Scientist: This site mixes exposed leucines with lysines and arginines, so a binder faces both greasy and charged surface. The target is a DUF4258 domain-containing protein from the Microgenomates group, and the binder is an antibody Fv, with its heavy chain (HC) and light chain (LC) each numbered sequentially.

Target: MPRYVYTLHAQLKLKKESAAKLGINKIKIEKIIQYPEALDESEKPVIIAIGKLTETLSLNVPYRKVKDKVRIITFYPARRGRYESKILSGR

Starting design: VH: QVQLVESGPALVKPTQTLTLTCSFSGFSLDDDEFIASWIRQPPGKALEWLALIDVDDNKYYSSSLKTRLTISKDTSKSQVVLTMTNMDPVDTATYYCARHYEVEGKLIIFILLWGRGTLVTVSS VL: QPVLTQPPSASGTPGQRVTISCSGSSSNIGSGSVSWYQQVPGTAPKLLIYGNSNRHSGVPDRFSGSKSATSASLAISGLQSEDEADYYCAALDLGGDFYYVFGGGTKLTVL

Co-folded model of the target and the binder:
């Protein structure tokens, strides 16, 4: 398993009550990076992993690989469908 | 050898905008753990944190001064810039740039490297 | 008004032990860690203690830090004349948006 490292910003967001209300935790974030529904690679070296959060929301997880680490930059929910097949095509 | 050098010193009139630049040497602003701050100290008074920026361009500001502050960085020039609008004589202080370090994943953040400070005087 | 409260002054004689307190709240010291800085007048501050009790490299053993609940303490044993300086505690505050806060500072006089 890769070593996951969270930025200060991501750690602060995980402490917020809003993250807890949406079921956002390190396990969820790391599973989305491992098994994403979609990836947005348009802004390398940053990759956005996209996965299901709720029936109406996706969770977007910007991250980058640095040596043997996966650095989680932030995370944010979005309405499902905003990152459609066009993003998956790698354009 | 890492150095932090603030621009200035500066004399600014009330209502004008202050722009301070911190030049970093011996270190890349693209390093995945880069965190920098600006701190000020009015003469004879306490240290006051102003703003912070990290490698990923996340920005944080003092709640009382948030509407007057902008922090940014230019990685190609190894510079961090603070802009503070509507200067007033009470803003007269020594301004420091600083580099924070973090114990990975622990929310333990501290300042190891300080610039030598630059005096900003606000008067008519 | 500093969020972290320190006594404005402290004093001791050479060889004695002096303690400087730092009082905060659940959103700062209570939720995280404390750092301590020493400032000799006319110079930039320097790091003494981070993570509540970890001495920075080169800081003498006579400096020690501790935390209990929402308060922190810097202790200086074997007080020396060169310890005369201003001392600041600092912590993250998570009570709203993120920000870093300093205490009001303590002027230590060595008698």

Colleague: Every structure and binding effect here is computed, not measured. We compare each mutant with the reference, the best design so far. The starting design has no reliable pose on the target.

Scientist: What happens with HC I35P in CDR-H1 and LC L94W in CDR-L3?

Colleague: The predicted effect is negative. Proline restricts the backbone and tryptophan adds bulk, but neither design docks convincingly, so contacts cannot explain it.

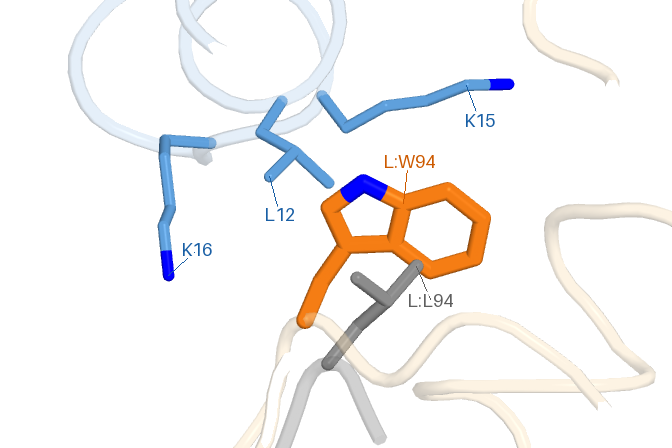
LC L94W near target L12, K15 and K16, with the old side chain gray, the new one orange and target residues blue. Dashes in these pictures mark polar contacts in a single prediction; the text counts only contacts that most of the models share.

Scientist: And HC L107R, in CDR-H3?

Colleague: That is expected to reduce affinity. The pose remains uncertain, though added positive charge may suit this basic site poorly.

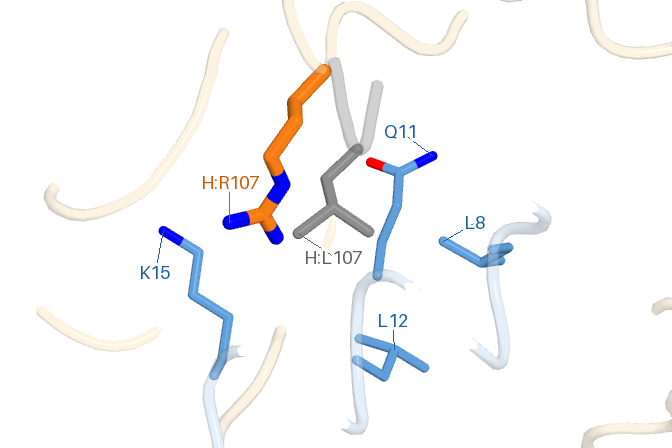
HC L107R near target L8, Q11, L12 and K15.

Scientist: What about HC D54P with D56N, in CDR-H2?

Colleague: This mutant is less likely to bind, by the model. It gives up negative charge, but there is still no dependable interface to interpret.

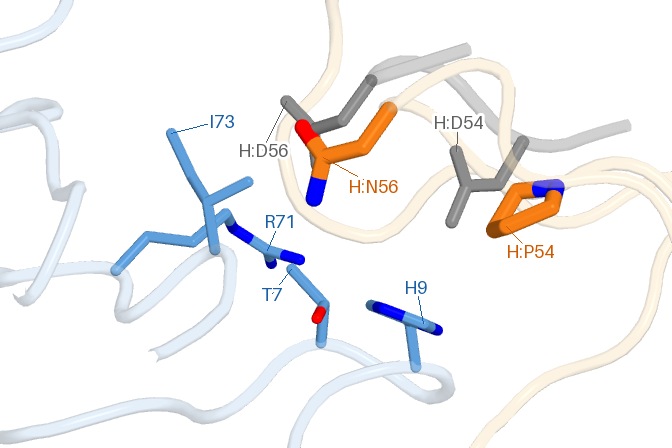
HC D54P and D56N near target T7, H9, R71 and I73.

Scientist: How does HC E102M fare in CDR-H3?

Colleague: It is expected to enhance affinity and becomes the reference. A credible pose emerges, with methionine against target T7 and L8. A flexible, nonpolar side chain probably covers that leucine better than a carboxylate does.

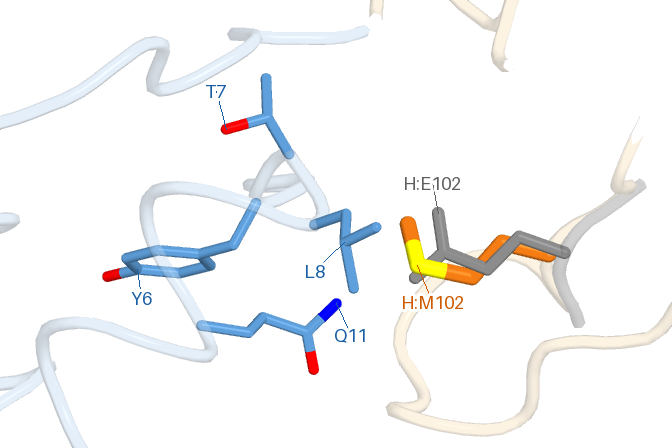
HC E102M near target Y6, T7, L8 and Q11.

Scientist: Suppose we combine HC E33Y, in CDR-H1, with M102N.

Colleague: The predicted effect is negative, and the pose becomes unreliable. HC E33 only grazes target V5 and R71 in the reference, while HC M102 rests against T7 and L8. Losing that nonpolar cover is a plausible cause, though the replacements are not separated.

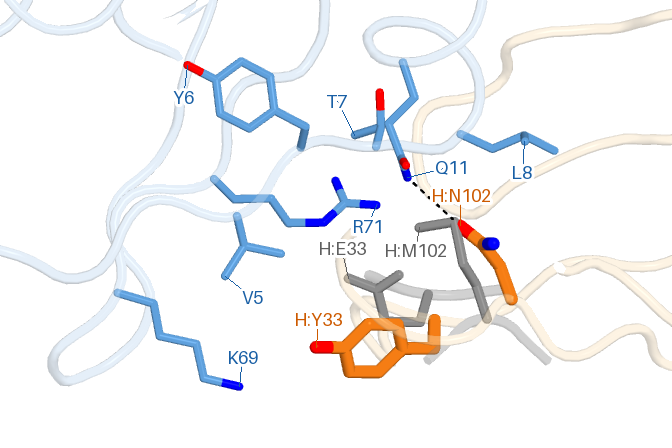
HC E33Y and M102N near target V5, T7, L8 and R71.

Scientist: What of HC D32Y, in CDR-H1, with D56F?

Colleague: They are expected to reduce affinity sharply, leaving no trustworthy pose. In the reference, HC D32 touches target V66 and R71, with a backbone hydrogen bond to R71. HC D56 forms a salt bridge with R71 and lies against I73. Aromatic rings cannot supply that charge pairing, which may explain the loss.

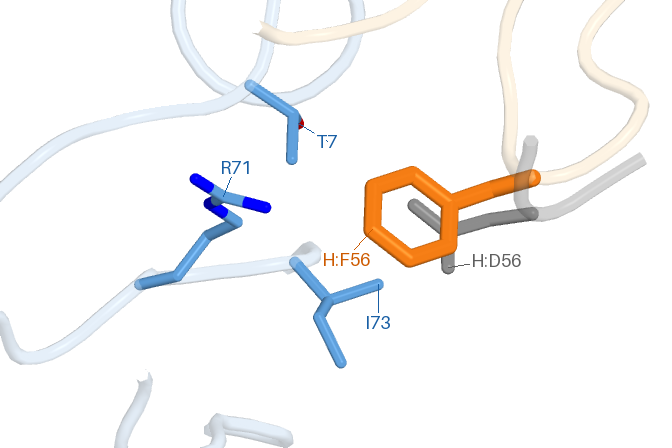
HC D56F near target T7, R71 and I73.

Scientist: And HC I35D with I109S, in CDR-H3?

Colleague: The mutant is far less likely to bind, by the model, and no longer docks clearly. Both isoleucines contact target L8, so these polar replacements presumably spoil its hydrophobic seat.

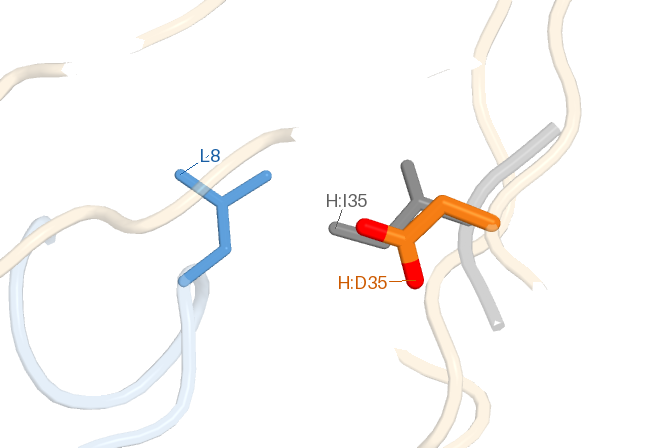
HC I35D near target L8, with the mutant laid onto the earlier design's pose.

Scientist: What does HC D31N do in CDR-H1?

Colleague: Its predicted effect is positive, so we carry it forward. Neither side chain makes lasting contact with the target, but neighboring HC D32 gains a salt bridge to target R71. Any benefit appears indirect.

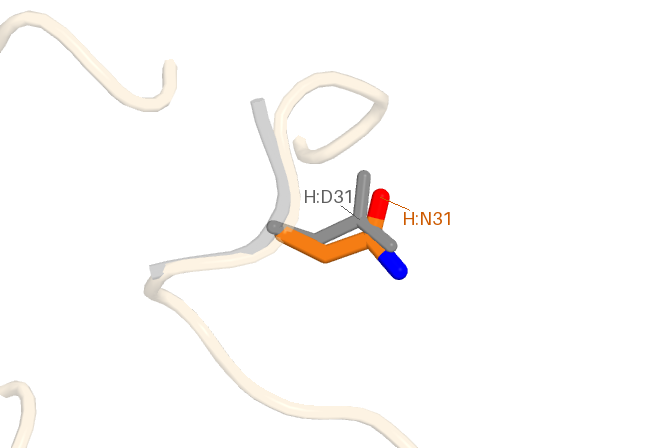
HC D31N, with no target residue close enough to draw.

Scientist: How about LC L92D, in CDR-L3?

Colleague: It is expected to reduce affinity greatly, and the pose is no longer dependable. The leucine sits against target L12, where aspartate would probably have to shed water without finding a charged partner. The site's overall positive charge does not seem to compensate.

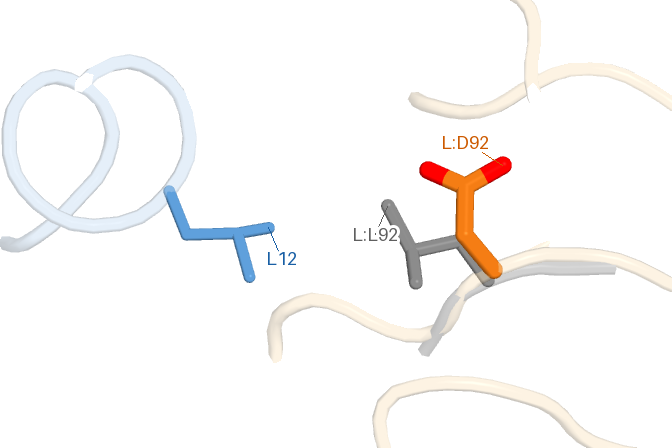
LC L92D near target L12, with the mutant laid onto the earlier design's pose.

Scientist: What if we make HC M102E?

Colleague: Binding becomes less likely, by the model. Glutamate hydrogen-bonds to target Q11, but methionine's contact with L8 goes, as does that of HC I109. Covering L8 seems worth more than the new bond.

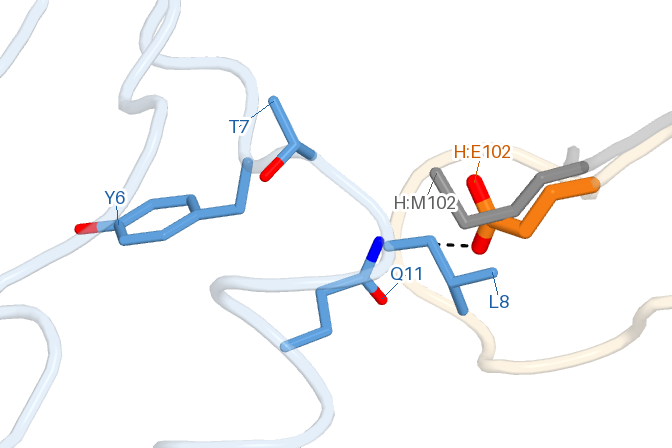
HC M102E near target Y6, T7, L8 and Q11.

Scientist: And HC L107E together with LC L94D?

Colleague: The predicted effect is strongly negative, with no settled pose. In the reference, HC L107 lies along target Q11, L12 and K15, with a backbone hydrogen bond to Q11, and LC L94 also touches K15. Acids might seem natural beside lysine, but its long hydrocarbon stem may favor nonpolar neighbors.

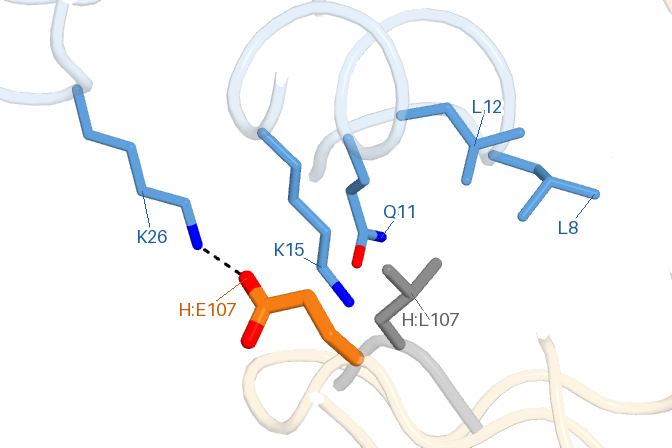
HC L107E near target L8, Q11, L12, K15 and K26.

Scientist: What about LC L94F?

Colleague: Predicted affinity is essentially unchanged, so the reference stands. Phenylalanine keeps leucine's contact with target K15 and also reaches L12. The ring is apparently tolerated without adding much.

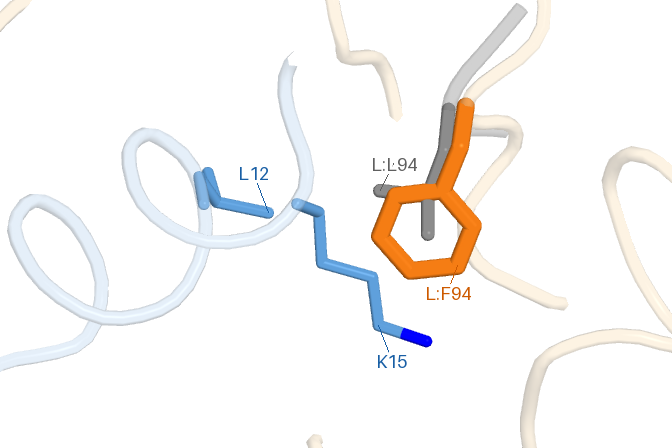
LC L94F near target L12 and K15.

Scientist: How do HC D54E and L107F fare?

Colleague: The predicted effect is neutral, and neither is kept. Where aspartate only brushes target H9, the longer glutamate contacts T7 and L8 and hydrogen-bonds to the backbone of L8 and H9. Phenylalanine keeps leucine's neighbors and adds L8, but loses the backbone bond to Q11.

Elsewhere, HC V55 gains contact with target R71 and HC Y60 with H9. HC D32 swaps its salt bridge from R64 to K69, while HC E104 loses K69. These gains and losses may cancel.

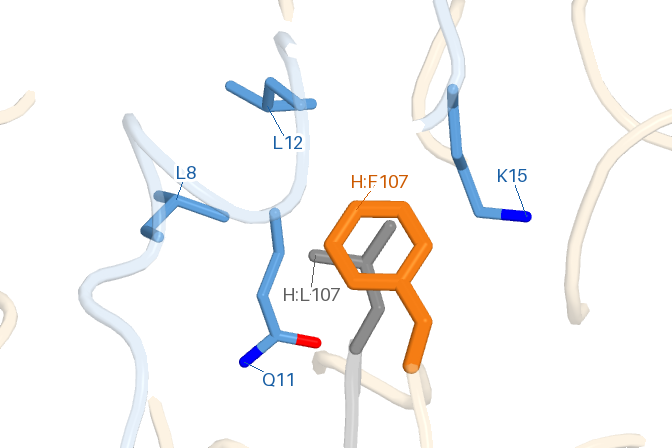
HC L107F near target L8, Q11, L12 and K15.

Scientist: What follows from HC Y60R, in CDR-H2?

Colleague: This mutant is much less likely to bind, by the model, and cannot be placed reliably. Tyrosine hydrogen-bonds to target H9 and leans on L12. Arginine probably fits that dual role poorly, and it brings positive charge to a basic surface.

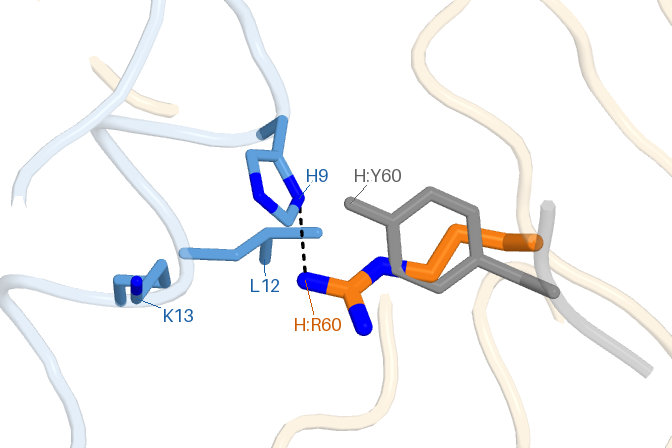
HC Y60R near target H9, L12 and K13.

Scientist: And HC D32V with E104I, in CDR-H3?

Colleague: The pair is expected to reduce affinity. HC D32 loses its salt bridges to target R64 and R71, although valine touches V66 and R71. HC E104 loses its bridges to R3 and K69 and its close contact with V5, with isoleucine only skimming V5 and K69. Nonpolar contact seems a poor substitute for charge pairing here.

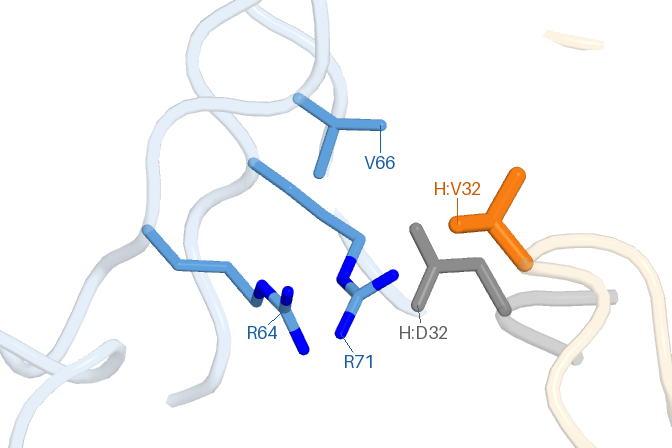
HC D32V near target R64, V66 and R71.

Scientist: What about HC D56E with I109V?

Colleague: The predicted effect is positive, and this becomes the reference. Glutamate keeps aspartate's salt bridge to target R71 and contact with I73, while also pairing with R64 and touching T7. The smaller valine retains only faint contact with L8.

Meanwhile, HC D54 gains a hydrogen bond to the backbone of target H9, and HC V55 meets R71. HC D32 trades R64 for K69 and loses its close fit against R71, and HC E104 releases R3. Glutamate's longer reach may help, but neither replacement is tested alone.

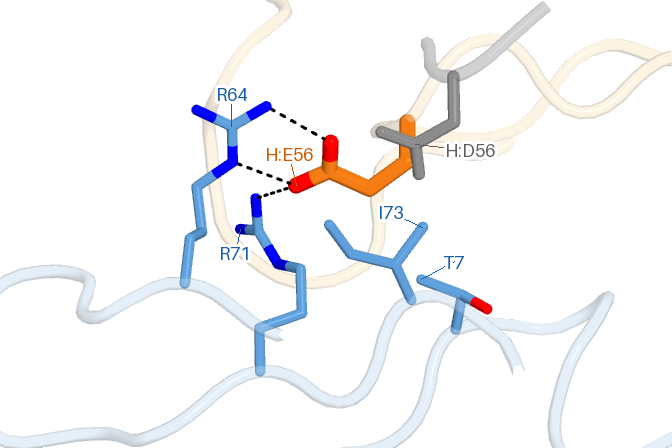
HC D56E near target T7, R64, R71 and I73.

Scientist: And HC N58I in CDR-H2 with I111A in CDR-H3?

Colleague: Together they are expected to enhance affinity, and both are kept. Isoleucine contacts target H9 as asparagine does, while HC position 111 has no persistent target contact either way. HC E104 regains its bridge to R3, but HC D54 loses its bond to H9 and HC E56 leaves T7. These shifts give no clear explanation.

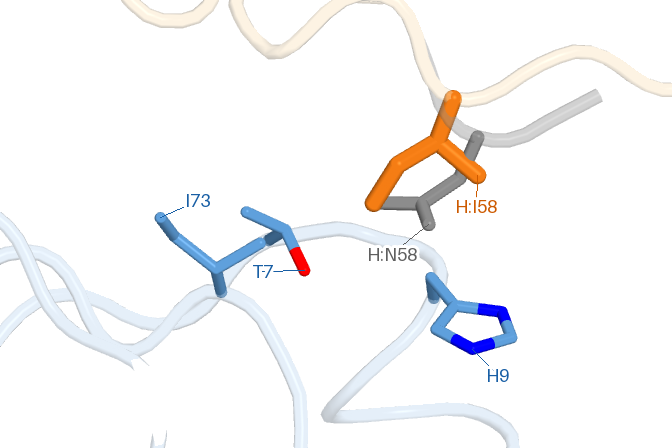
HC N58I near target T7, H9 and I73.

Scientist: Which design is best overall?

Colleague: That last mutant, carrying HC D31N, D56E, N58I, E102M, I109V and I111A with the LC unchanged. By the model it is far more likely to bind than the start, though confidence in its interface is only moderate.

Final design: VH: QVQLVESGPALVKPTQTLTLTCSFSGFSLDNDEFIASWIRQPPGKALEWLALIDVEDIKYYSSSLKTRLTISKDTSKSQVVLTMTNMDPVDTATYYCARHYMVEGKLIVFALLWGRGTLVTVSS VL: QPVLTQPPSASGTPGQRVTISCSGSSSNIGSGSVSWYQQVPGTAPKLLIYGNSNRHSGVPDRFSGSKSATSASLAISGLQSEDEADYYCAALDLGGDFYYVFGGGTKLTVL

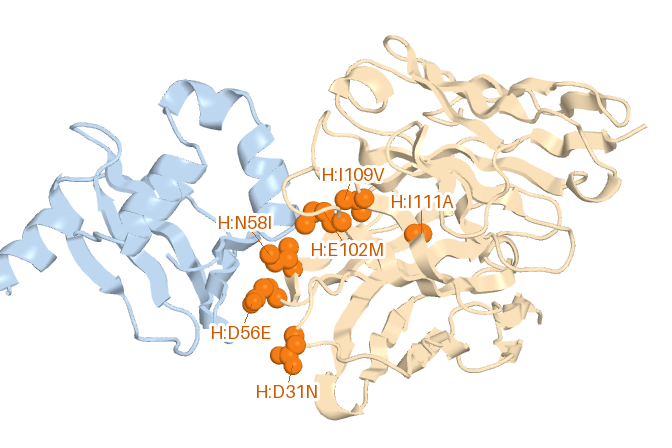
The final complex, with the target pale blue, the binder pale orange and side chains that differ from the start as orange spheres.

Scientist: So what does this target want from a binder?

Colleague: The predictions favor nonpolar cover along its helix: HC I35, L52 and M102 around target L8, HC L107 against L12 and K15, and LC L94 against L12, with a backbone hydrogen bond to K16. Leucine is also preferred to aspartate at LC 92. Target H9 suits HC Y60, offering a ring and a hydrogen bond, with HC I58 alongside.

Acids are favored facing the strand arginines: HC E56 with target R64 and R71, supported by HC V55 against R71, and HC E104 with R3. The predictions argue against stripping those acids, placing charged or small polar side chains against L8 and L12, or putting arginine at HC 60 or 107.